The binder, a nanobody, covers a helical surface of a MarR family transcriptional regulator, where nonpolar side chains lie among aspartates, an asparagine and an arginine. Nothing here is measured in a laboratory: all structures and effects on binding are computed predictions.

Target sequence: MTNERLRLFQAVRLKGRAKADDLAAAAGLSGDAAAPILRDLQAAGHIEEARERLKLTPVGRIALEAELAEERDTVDRAALVAAYHEFDDHNNVLKALMTRWQLKDESTPNDHTDATYDGAVIDDLGVLDVAFAPLLQRFVDLAPRLGHYPAKFARALQLIREGDHSWFARPLADSYHTVWFELHEELIGLAGLTRADEAAAGRAL

Starting nanobody: QLQLVESGGGLVQAGGSMRLSCAASRNIALMVMGWHRQAPGKQRELVAKIFLSVTDYADSVKGRFTISRDNTKNTVYLQMNSLKVEDTAVYYCAAGRPGRDAEYWGQGTQVTVSS

In silico complex, binder last:
């Protein structure tokens, strides 16, 4: 199996239902590179198209879970779990940033009209991004299929710094927060855990 | 383990200024860093804390003290201006994870403010 194919297959799961171009971008692929892979997944009955959007079939969900289990068997589990425990501290920082992005105090919504306030939160996201980079590289070293995540974080941060602050947390796009949430799902899966188990332990977003 | 070493304390006249430094043995960019102080016969009290760009100060020092950090040097500073005799204390650097009590402490540096 190739990293590109499994990235794209998993992207369908992570997005739930998305256009081919959005799936290609999510997997770090050009549309031309993604197209034959998506056609093969559709021909195998793993994904289906309705109204220009692709989603997993029931057979595809089972096939994807099997391929992810095979990947999990190739990963140094002890090293991954140790790195995942370090991730919890980084995740707590991101959660604090999300709170500051959404609320200016305990209950006052941030309407994003205060450029000084938002600028400080954005600068602090940059501090987190720099501090997280070595841990992210450890995850990529442990599970090479995740190799497209560094560029996705970099692009979201670039767009924020160029003035499109919606790339901080915009849902349904590869905003910094969306990419972080998806990476967290990937790590939980690779560790052989569920998000329900992580929520019970106090570590879920 | 994280090690913290304070420096910059000493004797200063009331109304004067002093800058304390706290050197950390590893990266502190994502930690809550703080300064506490303990005067003779008193309990240790929080003076200032910093997490990312967010700062907080005890009422007794607000407007006179400034906490800052340089993540490239793994160092936290306390700039103390308009010093008063009642600021005389041993000043401790502290570090902890967000949402938790401080986990790591320096050995302290004496600040003595004379009238």
């Amino acid at each position: 199996m190739t990293n590109e194919r499994l990235r794209l297959f998993q992207a369908v799961r992570l997005k739930g239902r998305a256009k081919a171009d959005d799936l290609a971008a999510a997997a770090g692929l050009s549309g031309d590179a993604a197209a034959p892979i998506l056609r093969d997944l559709q021909a195998a009955g793993h994904i289906e198209e309705a109204r220009e959007r692709l989603k997993l079939t029931p057979v595809g969900r089972i096939a994807l879970e099997a391929e992810l289990a095979e990947e999990r068997d190739t990963v140094d589990r002890a090293a991954l779990v140790a790195a995942y425990h370090e991730f919890d501290d980084h995740n707590n920082v991101l959660k604090a940033l999300m709170t500051r992005w959404q609320l200016k105090d305990e209950s006052t919504p941030n309407d994003h009209t205060d450029a000084t306030y938002d600028g400080a939160v954005i600068d602090d996201l940059g501090v987190l991004d720099v501090a997280f980079a070595p841990l992210l590289q450890r995850f990529v070293d442990l599970a090479p299929r995740l190799g497209h995540y560094p560029a996705k974080f970099a692009r979201a941060l670039q767009l924020i710094r160029e003035g499109d602050h919606s790339w901080f947390a915009r849902p349904l796009a590869d905003s910094y927060h969306t990419v972080w949430f998806e990476l967290h799902e990937e790590l939980i899966g690779l560790a052989g855990l569920t998000r329900a188990d992580e929520a019970a332990a106090g570590r879920a977003l | 383990q994280l090690q913290l070493v304070e420096s910059g304390g000493g004797l200063v006249q009331a109304g004067g200024s002093m800058r304390l430094s706290c050197a950390a043995s590893r990266n502190i960019a994502l930690m809550v860093m703080g300064w506490h102080r303990q005067a003779p016969g008193k309990q240790r009290e929080l003076v200032a804390k910093i997490f990312l760009s967010v700062t907080d100060y005890a009422d007794s020092v607000k407007g006179r003290f400034t906490i800052s950090r340089d993540n490239t040097k793994n160092t936290v500073y306390l700039q103390m201006n308009s010093l008063k005799v009642e600021d005389t204390a041993v000043y401790y650097c502290a570090a902890g994870r967000p949402g938790r009590d401080a986990e790591y402490w320096g050995q302290g540096t004496q600040v003595t403010v004379s009238s």

Residues are numbered sequentially along each chain, not by an antibody scheme. The covered surface includes the target's nonpolar V93, A96, L97, V127, L128 and A131, and its polar or charged D89, H90, N92, R100 and D124. Each mutant is made from, and compared with, the current lead, the best design so far. At first this is the starting nanobody.

## Mutant 1: A29→V

A29, in the binder's CDR1 loop, only grazes target V127. With valine there, predicted affinity is essentially unchanged, and the mutation is not kept. The larger side chain still just brushes V127, although elsewhere binder P98 gains contact with target N92.

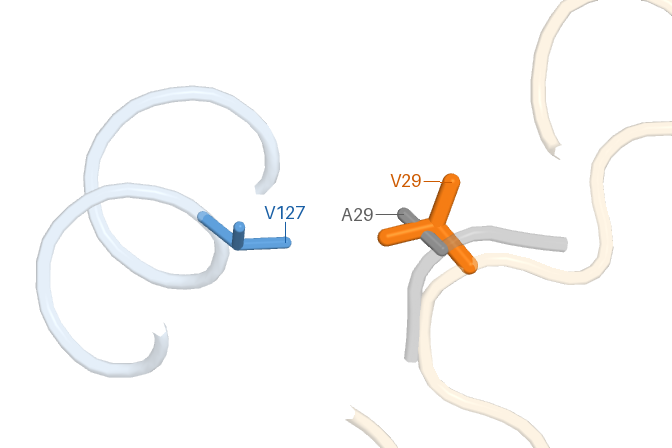
A29→V beside target V127, with the old side chain gray, the new one orange and target residues blue. Throughout, dashed lines are the polar contacts of just the one model drawn; the text counts only contacts that most of the models share.

## Mutant 2: R97→K

Binder R97, in CDR3, lies against target D89 and forms a salt bridge with it. The lysine mutant is predicted to bind about as well, so arginine stays. Lysine preserves both interactions, suggesting that either positively charged side chain can serve this aspartate.

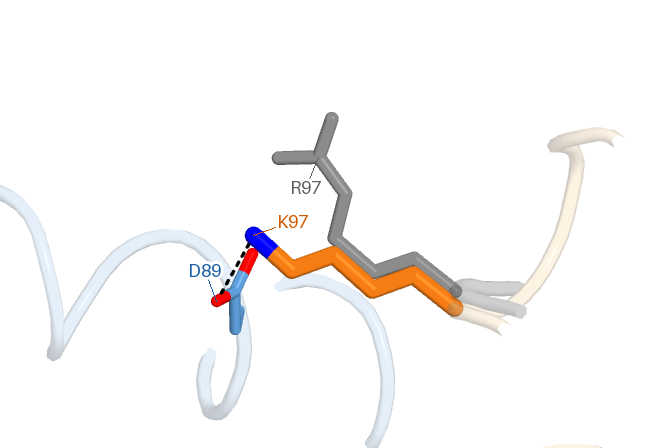
R97→K next to target D89.

## Mutant 3: F51→L and L52→V

Two CDR2 side chains shrink: F51, which rests on target V93 and A96, and L52, which sits against target L97, D124 and V127. Predicted affinity falls sharply, and the pair is dropped. The mutant cannot be placed reliably on the target. Lost nonpolar packing is a plausible cause, but this pair alone cannot tell us which mutation matters.

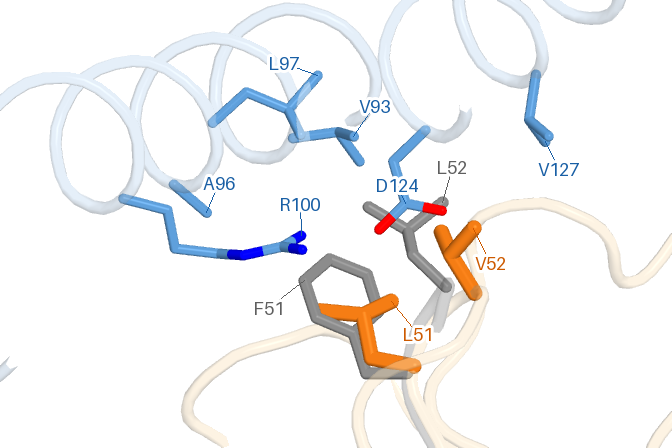
F51→L and L52→V overlaid on the current lead's pose, with target V93, A96, L97, D124 and V127.

## Mutant 4: F51→I

Isoleucine replaces the binder's aromatic ring over target V93 and A96. This mutant is predicted to bind worse and is set aside. I51 makes no consistent contact with the target, probably because a shorter, branched side chain cannot reach the surface that the ring covers.

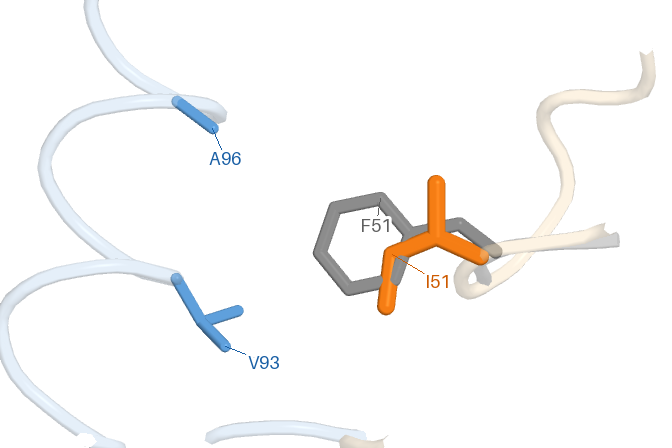
F51→I by target V93 and A96.

## Mutant 5: L30→H and R97→N

L30 in CDR1 touches target H90, V93, L128 and A131, while binder R97 pairs with target D89. Changing both brings a large fall in predicted affinity, and neither mutation is kept. No dependable binding pose emerges. Histidine brings polarity to a mostly nonpolar patch, and asparagine cannot form a salt bridge, so either could be responsible.

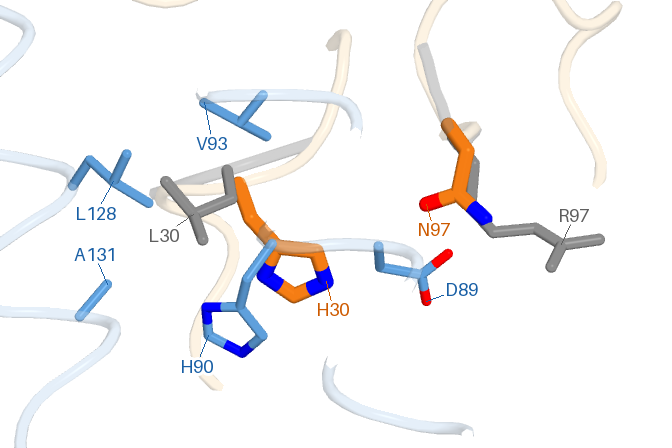
L30→H and R97→N superimposed on the current lead's pose, with target D89, H90, V93, L128 and A131.

## Mutant 6: L52→V

Here only binder L52 changes, shortening the side chain that meets target L97, D124 and V127. The mutant is predicted to bind far worse, so leucine remains. Its position on the target becomes uncertain. Since valine is also nonpolar, leucine's reach and shape seem to matter, and this mutation could by itself account for the loss in mutant 3.

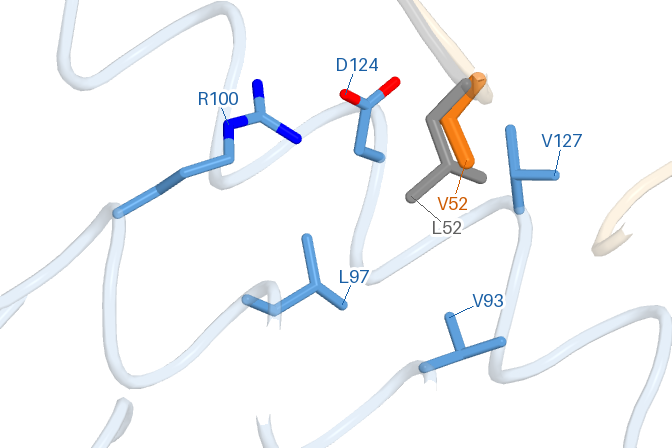
L52→V overlaid on the current lead's pose, among target L97, D124 and V127.

## Mutant 7: V54→Y

V54 in CDR2 leans on target R100. Predicted affinity falls with tyrosine, and valine is retained. Y54 still lies against R100, as aromatic rings often do with arginine, so the contacts do not explain the loss.

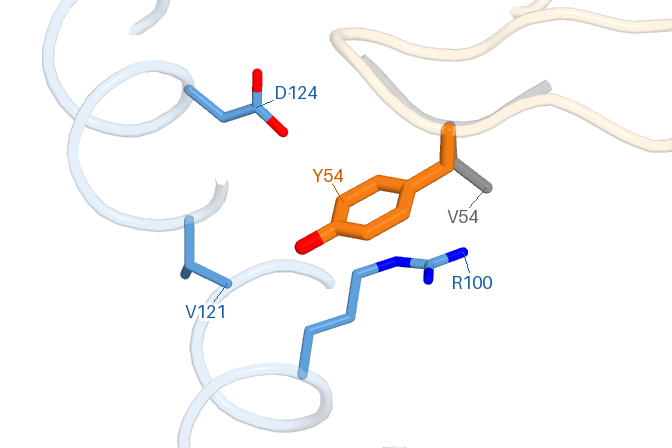
V54→Y near target R100, V121 and D124.

## Mutant 8: S53→N

S53 in CDR2 hydrogen-bonds to target R100 and D124, and also has a backbone hydrogen bond with D124. Asparagine sends predicted affinity steeply down and is not adopted. There is no trustworthy pose to inspect. Asparagine can form hydrogen bonds too, but its longer side chain may not fit the spacing that suits serine's small hydroxyl.

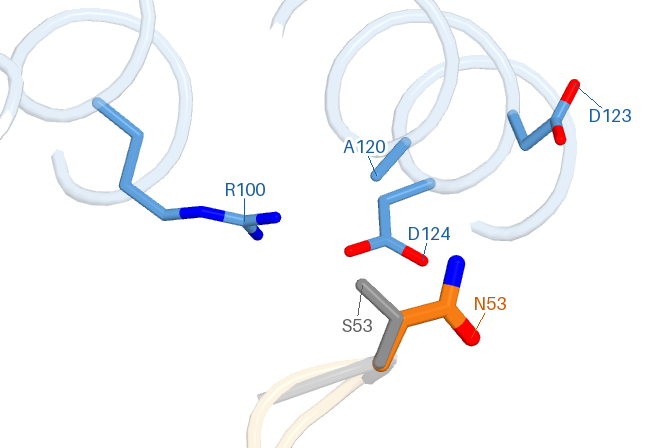
S53→N placed on the current lead's pose, with target R100, A120, D123 and D124.

## Mutant 9: L52→Y

A large ring with a hydroxyl replaces the binder leucine that contacts target L97, D124 and V127. The result is predicted to bind much worse, and the current lead stands. The complex has no well-defined arrangement. With both smaller valine and larger tyrosine disfavored, this site appears to need a close match in shape.

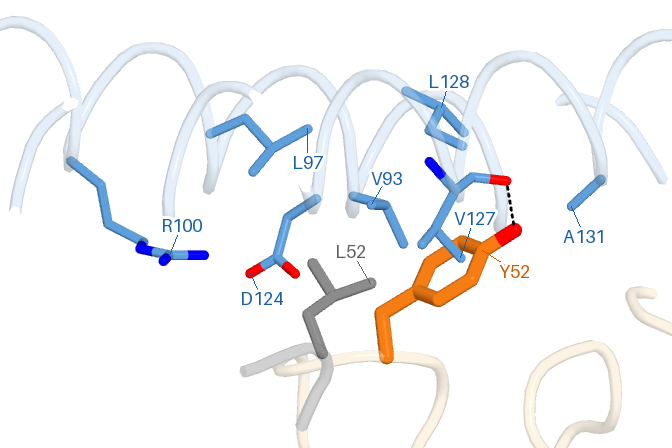
L52→Y amid target V93, L97, D124 and V127.

## Mutant 10: P98→V

P98 in CDR3 makes only glancing contact with target V93. Predicted affinity rises with valine, and this mutant becomes the current lead. V98 settles against both N92 and V93 of the target. The gain may come from this fuller contact, from freeing the backbone of proline's ring, or from both.

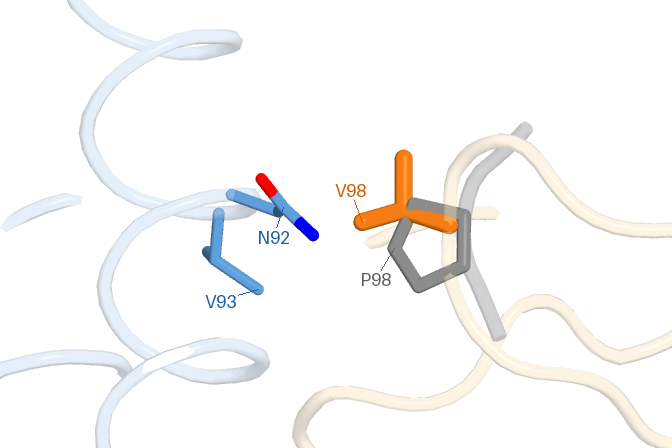
P98→V alongside target N92 and V93.

## Mutant 11: L52→Y and R97→S

In the current lead, now carrying V98, tyrosine replaces the leucine facing target L97, D124 and V127, and serine replaces the arginine paired with target D89. Predicted affinity falls a long way, and both mutations are discarded. No reliable pose is found. L52→Y already causes a large loss alone, so the cost of removing the salt bridge remains unknown.

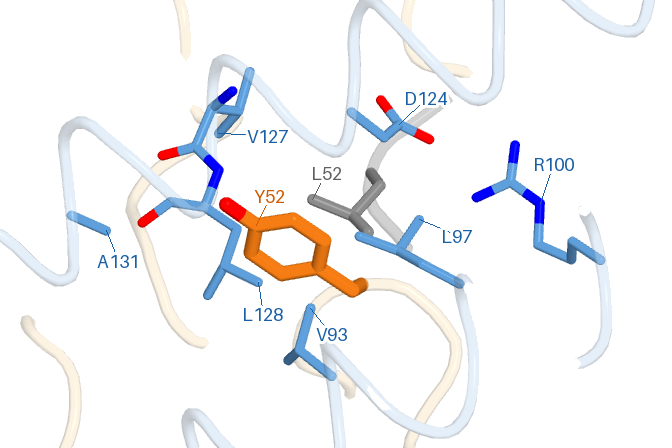
The L52→Y mutation of this pair, with target V93, L97, D124 and V127.

## Mutant 12: L30→I and V98→A

Binder L30 contacts target H90, V93, L128 and A131, and binder V98 contacts target N92 and V93. With both changed, predicted affinity holds roughly level, so the current lead keeps L30 and V98.

I30 reaches the same residues as leucine. A98 loses V93 but stays against N92 and gains a backbone hydrogen bond with it. Contact with N92, or simply the absence of proline, may therefore matter more than valine's bulk, though the two mutations could also offset each other.

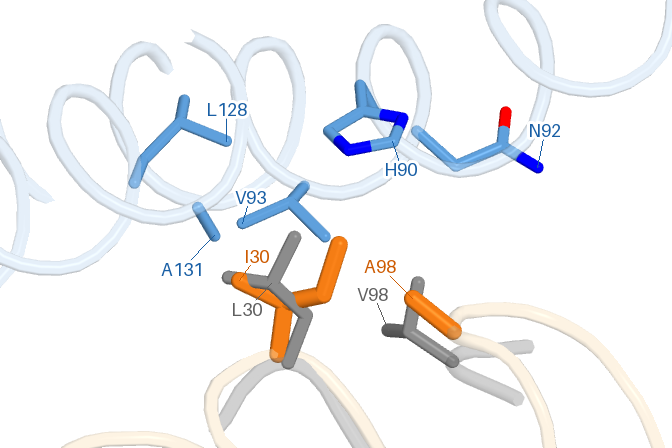
L30→I and V98→A with target H90, N92, V93, L128 and A131.

## Mutant 13: L52→H

Histidine puts a polar ring where binder L52 meets target L97, D124 and V127. Far worse binding is predicted, and leucine stays. Again the nanobody cannot be positioned with confidence. Valine, tyrosine and histidine differ widely yet fare alike, which suggests that the site favors leucine's particular combination of shape and nonpolar character.

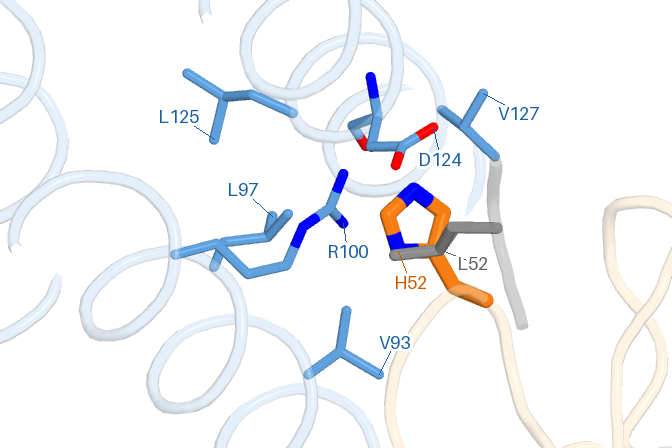
L52→H surrounded by target V93, L97, D124 and V127.

## Mutant 14: V54→K and A102→P

Binder V54 rests against target R100, whereas A102 in CDR3 has no lasting contact with the target. The double mutant is predicted to bind better and becomes the current lead, carrying K54 and P102 along with V98.

K54 still lies on R100 and P102 gains no regular partner, so the contacts leave the gain unexplained. Lysine's long hydrocarbon stem can lie along an arginine despite their like charges, and proline might stiffen CDR3, but neither mutation can be credited alone.

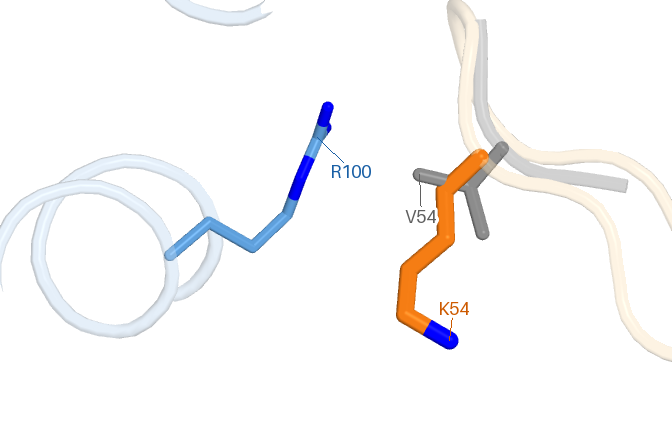
The V54→K mutation of this pair, beside target R100.

## Mutant 15: R97→K

Lysine again replaces the binder arginine that pairs with target D89, now in a CDR3 containing V98 and P102. Predicted affinity hardly moves, and R97 is retained. Both the packing and the salt bridge survive, supporting the idea that the two basic residues are interchangeable here.

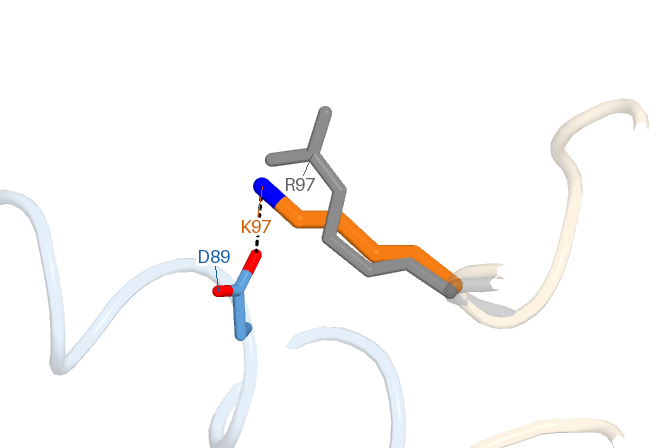
R97→K facing target D89.

## Mutant 16: M33→I and K54→A

M33 in CDR1 does not consistently touch the target, while binder K54 lies along target R100. Together the mutations lower predicted affinity, and neither goes forward. I33 likewise lacks a stable contact, and A54 only skims target R100 and D124. Reduced packing at position 54 may contribute, but so may a change within the nanobody caused by I33.

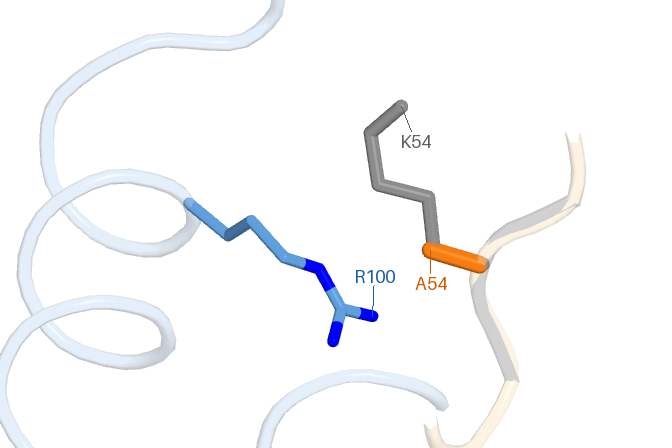
The K54→A mutation of this pair, near target R100.

## Mutant 17: K54→A and V98→P

Alanine replaces the binder lysine on target R100, and proline returns in place of the valine on target N92 and V93. Predicted affinity falls heavily, leaving the current lead in place.

This time A54 maintains contact with R100, but P98 loses N92 and scarcely reaches V93. Neighboring binder R97 also stops packing against target D89. Proline may be shifting this part of CDR3, consistent with mutant 10, although K54→A could share in the loss.

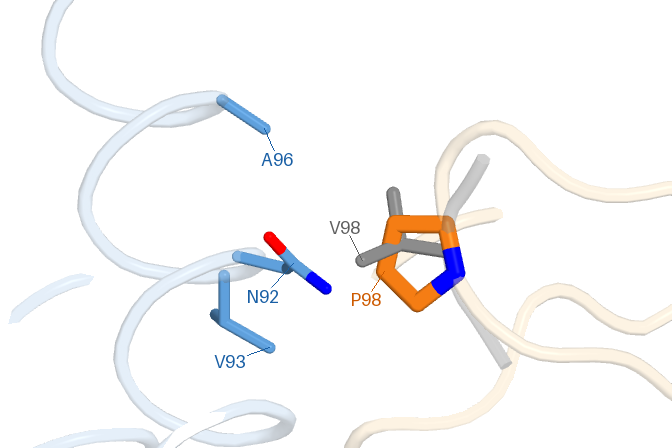
The V98→P mutation of this pair, with target N92, V93 and A96.

## The resulting design

The best design overall is mutant 14, which differs from the start by V54→K, P98→V and A102→P. It is predicted to bind far better than the starting nanobody, and its interface is modelled with confidence.

Final sequence: QLQLVESGGGLVQAGGSMRLSCAASRNIALMVMGWHRQAPGKQRELVAKIFLSKTDYADSVKGRFTISRDNTKNTVYLQMNSLKVEDTAVYYCAAGRVGRDPEYWGQGTQVTVSS

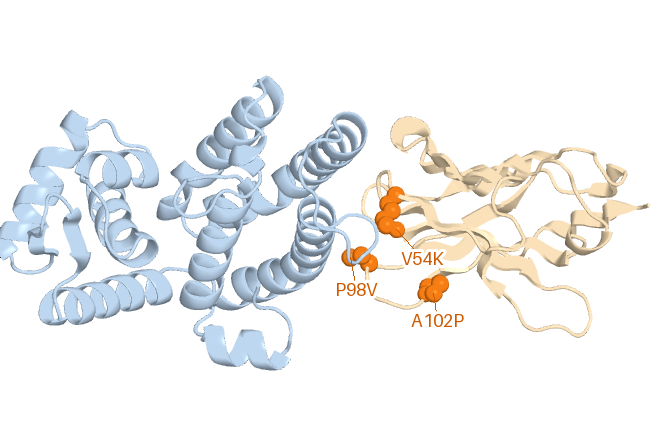
The whole final complex, with the target pale blue, the binder pale orange and the side chains that differ from the start as orange spheres.

## What this target wants from a binder

The predictions favor a closely fitted CDR2. That means phenylalanine at binder position 51 over target V93 and A96, leucine at 52 against target L97, D124 and V127, and serine at 53 hydrogen-bonded to target R100 and D124. Positions 52 and 53 look the least forgiving, since every replacement tried there sharply lowers predicted affinity.

The surrounding positions allow more choice. Binder position 30 appears to accept leucine or isoleucine against target V93, L128 and A131, and position 97 accepts arginine or lysine opposite target D89. At binder position 98, the predictions favor a small nonpolar residue that reaches target N92: valine, or possibly alanine. Binder K54, lying on target R100, is favored together with P102, though their separate contributions are unknown.

The predictions argue against resizing binder L52, enlarging S53, trading the F51 ring for isoleucine, and placing tyrosine at 54 or proline at 98. Alanine at 54, histidine at 30 and a neutral residue at 97 also call for caution, although each is seen only alongside another mutation.